Client: My target is an ANTAR domain-containing protein from Streptosporangiales, possibly just one domain of it: MTVPQERDNLDLAATAQEIADGAQAGSLDHAAAASVAITCATTRDLAHARSVLDGVTPDDVRRAALELFERLSVQDGRGPG

My starting binder is this nanobody: EVQLVESGGGLVQPGGSLRLSCAASGFLIEDQYVSWVRQAPGKGLEWIGRIGLGGIASYNPSLKSLVTISRDNSKNTLYLQMNSLRAEDTATYYCATILLDYSTGKWFLYWGQGTTVTVSS

Predicted complex (target, then binder):
């Protein structure tokens, strides 16, 4: 049985940065993706990253960032095991 | 009070090198992950890398060979060394950290004011 590799903060940061790079500067999509990338890179675990994202302003960026963060966390297809 | 102050930016020629500094106050830099981030004119934010516990740095894979992050704990200061600079490295460079605000119980991302690097011949 192969244990799935846990997604870590740096994996999410790299993925979010690629998304930010593809978004228009000044757009909601860019602000959300950049927030996820910087937050994941700057925290020690995903629980702390999520807590930081919950404090992002303005509210529309926060909601988009949390939505993206949760989507990326699920995309590895495995929960904690 | 938490404060981050970037310095060392300026005008450099292509191919040149530059070391940026981030002086921290209100927290010990050795206790936190601290990131470098940049924003080119008219572009979005780009994460460069971070330094964390034990002084171990990790980098955005697309920038890994171009930059080196280090710190001096006795000066509570973070550094970004950039080599072989190109026009696309023109940007405002920021350092950032995440700290718990004990009055609210929430984690906040703190930024410096930025320092501007212009690469032009």
């Amino acid at each position: 049985m192969t244990v799935p590799q846990e997604r870590d903060n740096l994996d999410l940061a790299a993925t979010a940065q690629e998304i930010a790079d593809g978004a228009q500067a000044g757009s909601l999509d860019h602000a959300a993706a950049a927030s996820v990338a910087i937050t994941c890179a700057t925290t020690r675990d995903l629980a702390h990253a999520r807590s930081v994202l919950d404090g992002v302003t303005p509210d529309d960026v926060r909601r988009a960032a949390l939505e993206l963060f949760e989507r990326l966390s699920v995309q590895d297809g495995r929960g904690p095991g | 009070e938490v404060q981050l102050v970037e310095s060392g930016g300026g005008l450099v020629q292509p191919g040149g090198s530059l070391r940026l500094s981030c002086a921290a106050s209100g927290f010990l830099i050795e206790d936190q992950y601290v990131s470098w981030v940049r924003q080119a004119p008219g572009k979005g934010l780009e994460w460069i890398g971070r330094i964390g516990l034990g002084g171990i740095a990790s980098y955005n894979p697309s920038l890994k060979s171009l930059v080196t992050i280090s710190r001096d704990n006795s000066k509570n200061t973070l550094y970004l060394q950039m080599n072989s600079l190109r026009a696309e490295d023109t940007a405002t460079y920021y350092c950032a950290t995440i700290l718990l605000d004990y009055s609210t119980g929430k984690w906040f991302l703190y930024w410096g004011q930025g320092t501007t690097v212009t690469v032009s011949s």

Where do they meet?

Consultant: On a mostly helical site. Everything I describe comes from computed structures, so read each effect on binding as a prediction rather than a measurement. Numbering is sequential along each chain, with no antibody scheme.

The binder's framework residues V37, L45 and W111 gather around target I38, while its W47 and R50 reach target L10 and A41. In CDR1, Y33 lies against target T42, T43 and R44, and S35 hydrogen bonds to that same T42. CDR3 extends the interface to target H48 and V52. This nanobody is our first working design.

Client: Is it a worse binder after S103Y?

Consultant: No, it is predicted to bind about the same. Neither serine nor tyrosine at this CDR3 position keeps a steady contact with the target, so the ring seems to have nothing to grip. Binder W47 loses its packing against target L10, at no evident cost. The working design keeps S103.

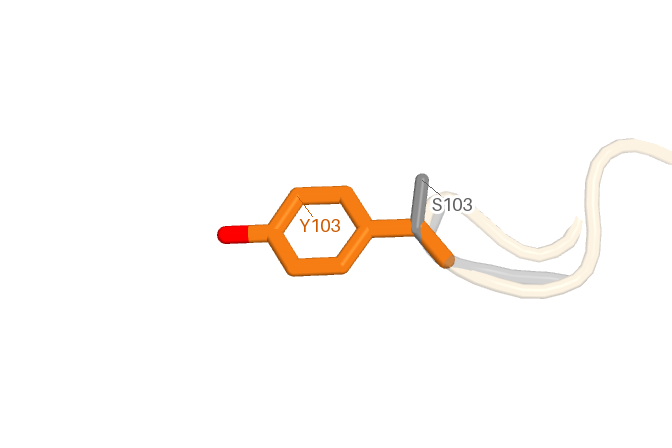
S103Y, with the old binder laid onto the new pose, the old side chain gray and the new one orange; target residues, blue in close-ups, are too distant to appear here. The close-ups each come from a single predicted structure, whose polar contacts are dashed; the text counts only contacts that most of the models share.

Client: How would you classify Y33W with A96I: enhancing, neutral or detrimental?

Consultant: Detrimental to predicted affinity. Binder Y33 rests on target T42, T43 and R44, while A96 in CDR3 only grazes T42. Enlarging both may crowd that patch, but the variant has no reliable pose to confirm it, and the two effects cannot be separated. Neither mutation is kept.

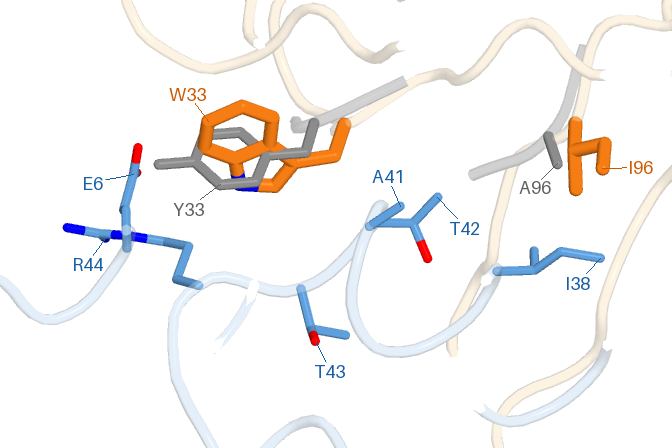
Y33W and A96I beside target I38, A41, T42, T43 and R44.

Client: Is the variant with Y33F and L109P tighter or looser than the working design?

Consultant: Looser, by prediction, so it is set aside. Phenylalanine keeps the ring of binder Y33 but drops its hydroxyl. In CDR3, proline replaces a leucine that touches target I38, and it restricts the backbone. Either could matter, and the new contacts are too uncertain to decide.

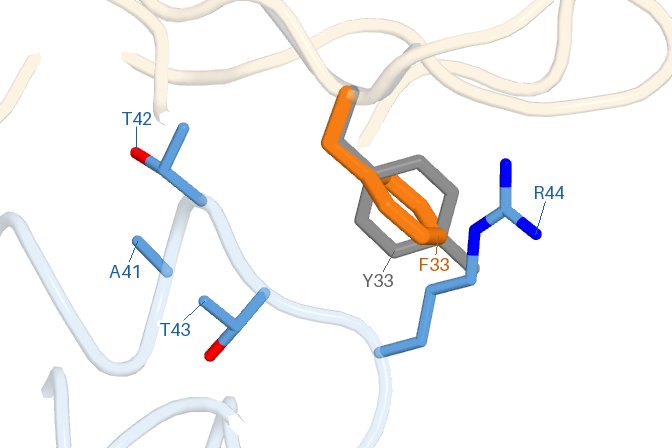
Y33F, laid onto the earlier design's pose, with target A41, T42, T43 and R44.

Client: Does S35G do anything to binding at all?

Consultant: Yes, it is expected to weaken it. Binder S35 hydrogen bonds to target T42, and glycine has no hydroxyl to offer. No dependable pose emerges, but losing that bond is a plausible cause. S35 stays.

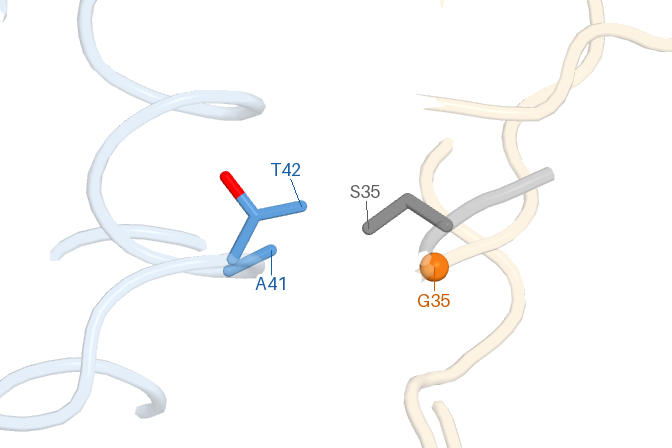
S35G next to target A41 and T42.

Client: Do W107P and L109I together make the binder less effective?

Consultant: No, far more effective in the model. Both sit in CDR3. W107 lies against target H48 and V52; proline keeps those partners and adds S51. Binder position 109 switches from target I38 to V52. Elsewhere, binder R50 gains packing against target A41, and binder L45 loses a backbone hydrogen bond to target H30.

A compact, rigid proline and a branched isoleucine may seat the loop more snugly around the nonpolar V52, though this variant cannot divide the credit. It becomes the working design.

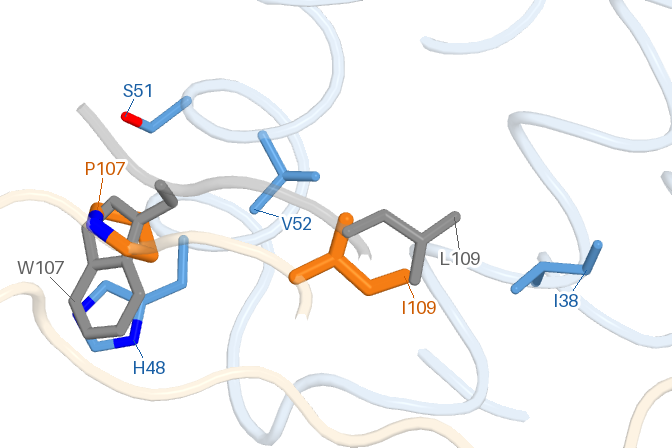
W107P and L109I with target I38, H48, S51 and V52.

Client: Is the binder worse after P107W, which restores the tryptophan?

Consultant: Yes, it is predicted to bind far worse. Proline's fit against target H48, S51 and V52 gives way to an uncertain pose. Since binder I109 remains, L109I alone does not account for the gain: the proline matters, at least alongside it, and is retained.

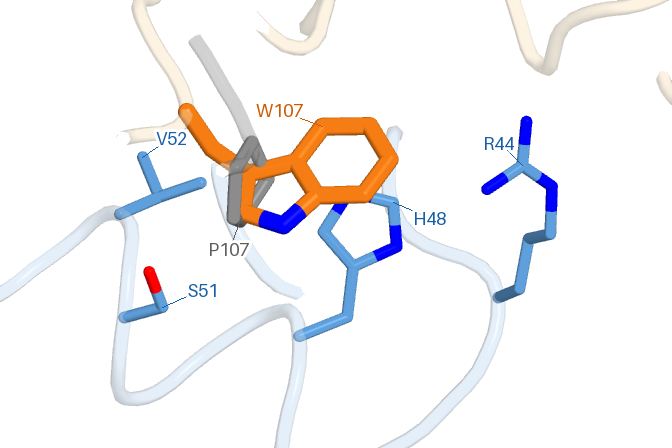
P107W near target R44, H48, S51 and V52.

Client: Is Y33D enhancing, neutral or detrimental?

Consultant: Strongly detrimental to computed affinity. The binder trades a broad ring spanning target T42, T43 and R44 for a short, charged side chain, and cannot be placed with confidence. Aspartate could in principle pair with R44, but I infer that the lost packing matters more. Y33 remains.

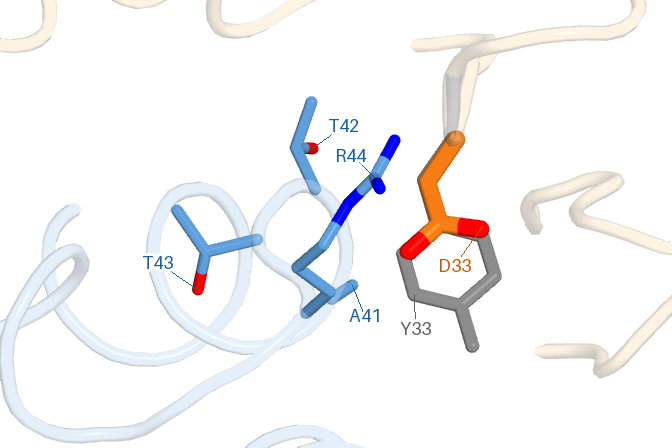
Y33D, overlaid on the earlier design's pose, with target A41, T42, T43 and R44.

Client: Does A96T with I98R give a tighter or a looser binder?

Consultant: A much looser one, the model suggests. In CDR3, I98 nestles among target T39, T42, T43 and V52, while A96 just brushes T42. Burying arginine's charge there would probably be costly, but the new contacts are unresolved and the threonine may contribute. Both are dropped.

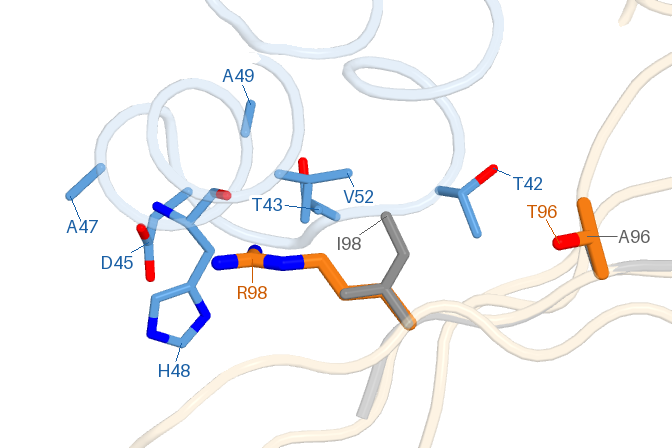
I98R and A96T, laid onto the earlier design's pose, near target T42, T43, H48 and V52.

Client: Does S35D change binding at all?

Consultant: Yes, it greatly weakens predicted binding. In the working design, S35 both hydrogen bonds to target T42 and presses against it; with aspartate, no convincing pose appears. Given that glycine also loses, the position seems to want a small, neutral hydrogen-bonding group. Serine stays.

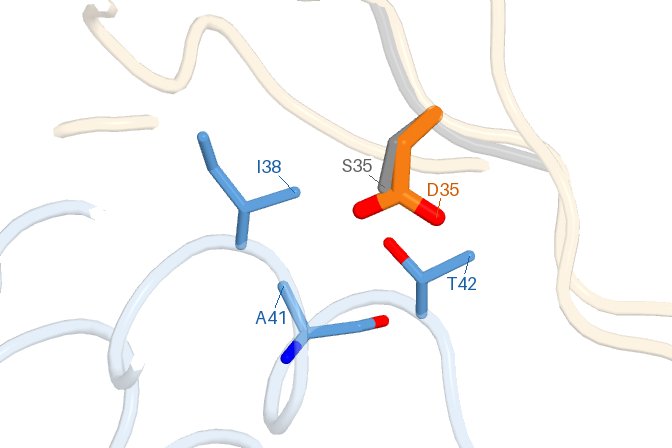
S35D, placed on the earlier design's pose, with target I38, A41 and T42.

Client: Do A96R and I98F leave the binder less effective?

Consultant: Yes, much less effective, as modelled. Binder A96 and I98 both lie by target T42, and both replacements add bulk, one with a charge. Crowding is a reasonable guess, though without a trustworthy pose or separate variants I cannot blame either. The working design is unchanged.

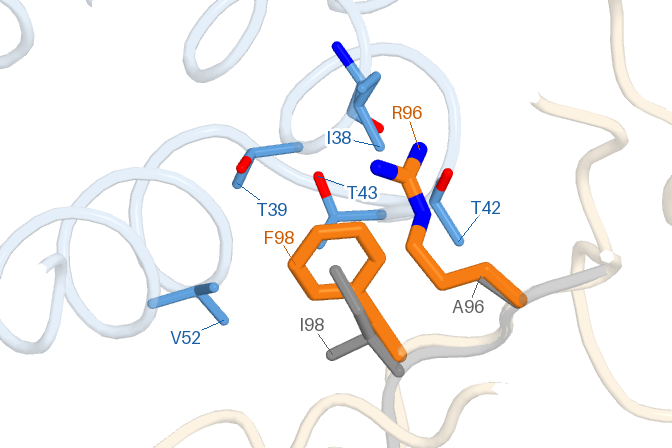
I98F and A96R, laid onto the earlier design's pose, among target I38, T39, T42, T43 and V52.

Client: Is it a worse binder after I98V?

Consultant: No, it is predicted to bind better. Valine, one carbon smaller, keeps target T42, T43 and V52 and lets go of T39. Losing a contact does not itself explain a gain; perhaps the shorter branched side chain fits with less strain. V98 joins the working design.

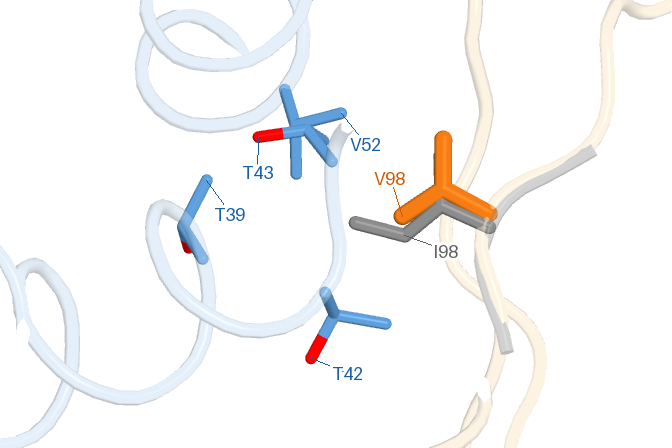
I98V with target T39, T42, T43 and V52.

Client: How would you class S35D combined with L53F?

Consultant: As strongly detrimental to expected affinity. The binder again gives up the serine that bonds to target T42, and its placement becomes uncertain. L53 in CDR2 has no lasting target contact to lose. S35D is the likelier cause, given its effect alone, and neither is carried forward.

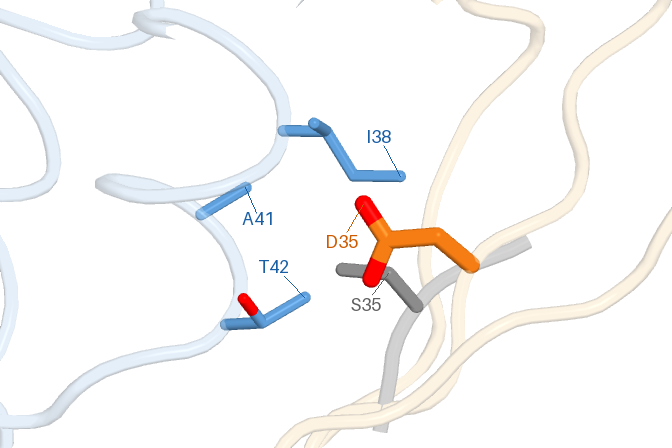
S35D beside target I38, A41 and T42.

Client: Is the P107F variant tighter or looser than the working design?

Consultant: Far looser, by prediction. Phenylalanine still touches target H48 and S51, and even adds a backbone hydrogen bond to S51, but it loses V52. The starting tryptophan does reach V52, so that contact is probably only part of the story. With both aromatics trailing proline, its compact shape or backbone restraint seems important. P107 stays.

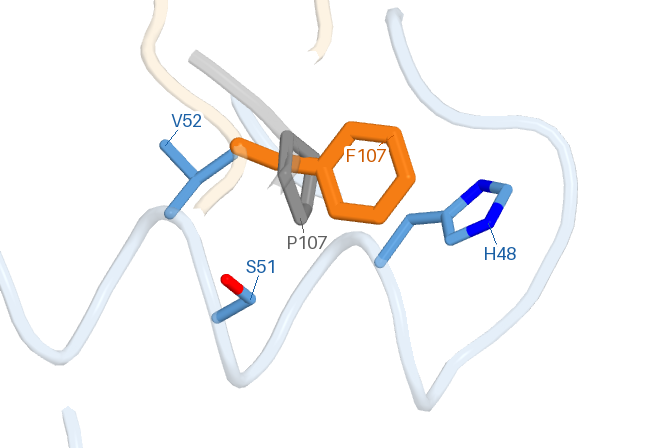
P107F with target H48, S51 and V52.

Client: Does Y33H with F108L do anything to binding?

Consultant: Yes, it sharply weakens modelled binding. Histidine keeps target T42 and R44 but exchanges tyrosine's packing against T43 for a hydrogen bond to its backbone. In CDR3, F108 skims target V52, whereas leucine makes no steady contact. The new bond apparently does not cover the losses, though either mutation could be responsible. Both are left behind.

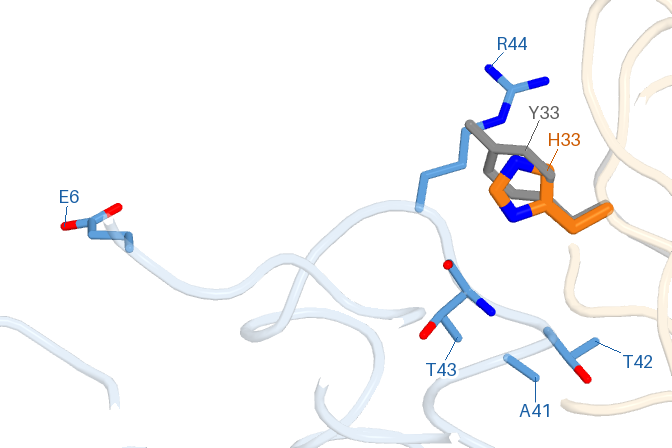
Y33H near target E6, A41, T42, T43 and R44.

Client: Does V98A render the binder less effective?

Consultant: Yes, it is expected to be far less effective. Alanine holds on to target T42 but no longer reaches T43 or V52, and a new contact between binder I109 and target T39 does not compensate. Valine seems to be the best-fitting size here, with isoleucine larger than needed and alanine too small. V98 is kept.

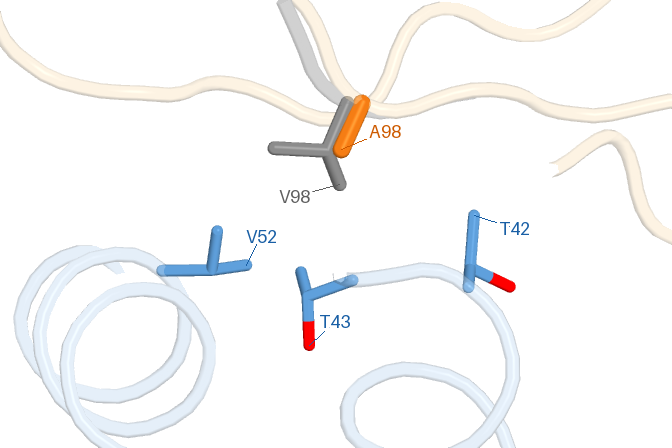
V98A with target T42, T43 and V52.

Client: Is the binder worse with S35D and F108D?

Consultant: Yes, far worse in predicted binding. One carboxylate replaces the serine bonded to target T42, and another replaces a ring at the edge of target V52. No clear pose results. Since S35D is damaging alone, this says little about binder position 108. Neither is adopted.

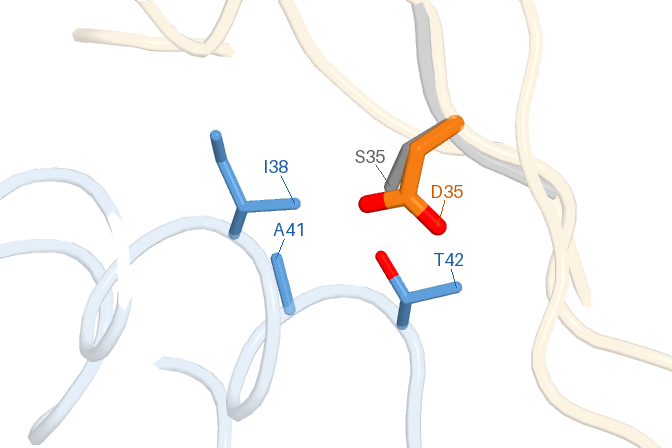
S35D, overlaid on the earlier design's pose, near target I38, A41 and T42.

Client: And I29L with S58G: enhancing, neutral or detrimental?

Consultant: Enhancing, according to the prediction. Position 29 in CDR1 has no steady target contact before or after. In CDR2, S58 rests against target L10, which glycine only grazes. These contacts do not explain the gain; a change in loop shape is possible, but neither mutation can be credited alone. Both enter the working design.

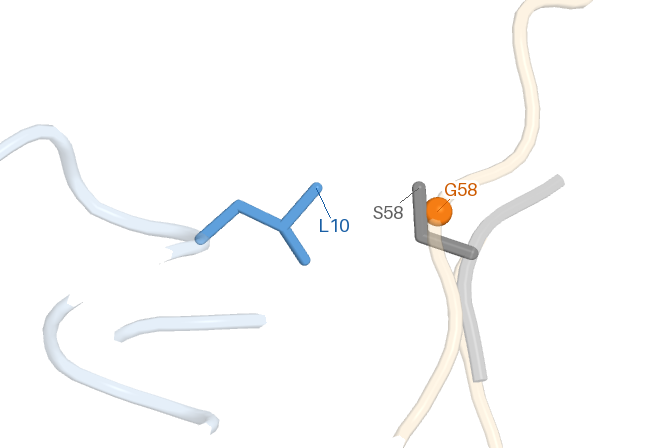
S58G beside target L10.

Client: Which design comes out best overall?

Consultant: The one carrying I29L, S58G, I98V, W107P and L109I. It has a confidently modelled interface and is predicted to bind far better than the start. Its sequence is: EVQLVESGGGLVQPGGSLRLSCAASGFLLEDQYVSWVRQAPGKGLEWIGRIGLGGIAGYNPSLKSLVTISRDNSKNTLYLQMNSLRAEDTATYYCATVLLDYSTGKPFIYWGQGTTVTVSS

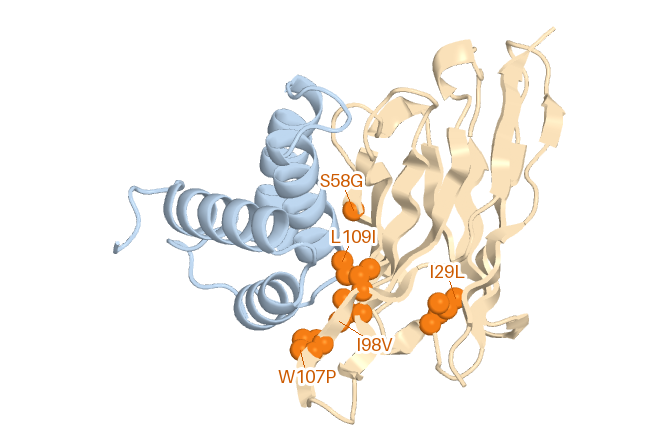
The whole final complex, with the target pale blue, the binder pale orange and the side chains that differ from the start as orange spheres.

Client: So what does this target want from a binder?

Consultant: The predictions favor a close, uncharged fit around target T42, T43 and V52. On the binder, that means tyrosine at 33 to lie across the target loop, serine at 35 to hydrogen bond with T42, and valine at 98 to bridge T42 and V52. They also favor proline at 107 against target S51 and V52, accompanied by isoleucine at 109. Binder L29 and G58 are supported only as a pair.

The rest of the interface comes from binder V37, L45 and W111 on target I38, and binder W47 and R50 around target L10 and A41, though no variant tests alternatives there.

As for what to avoid on the binder, the predictions argue against aspartate at 33 or 35, glycine at 35, alanine at 98 and large aromatics at 107. They also disfavor enlarging 96 and 98 together. An extra hydrogen bond is no guarantee of better predicted binding when packing is lost along with it.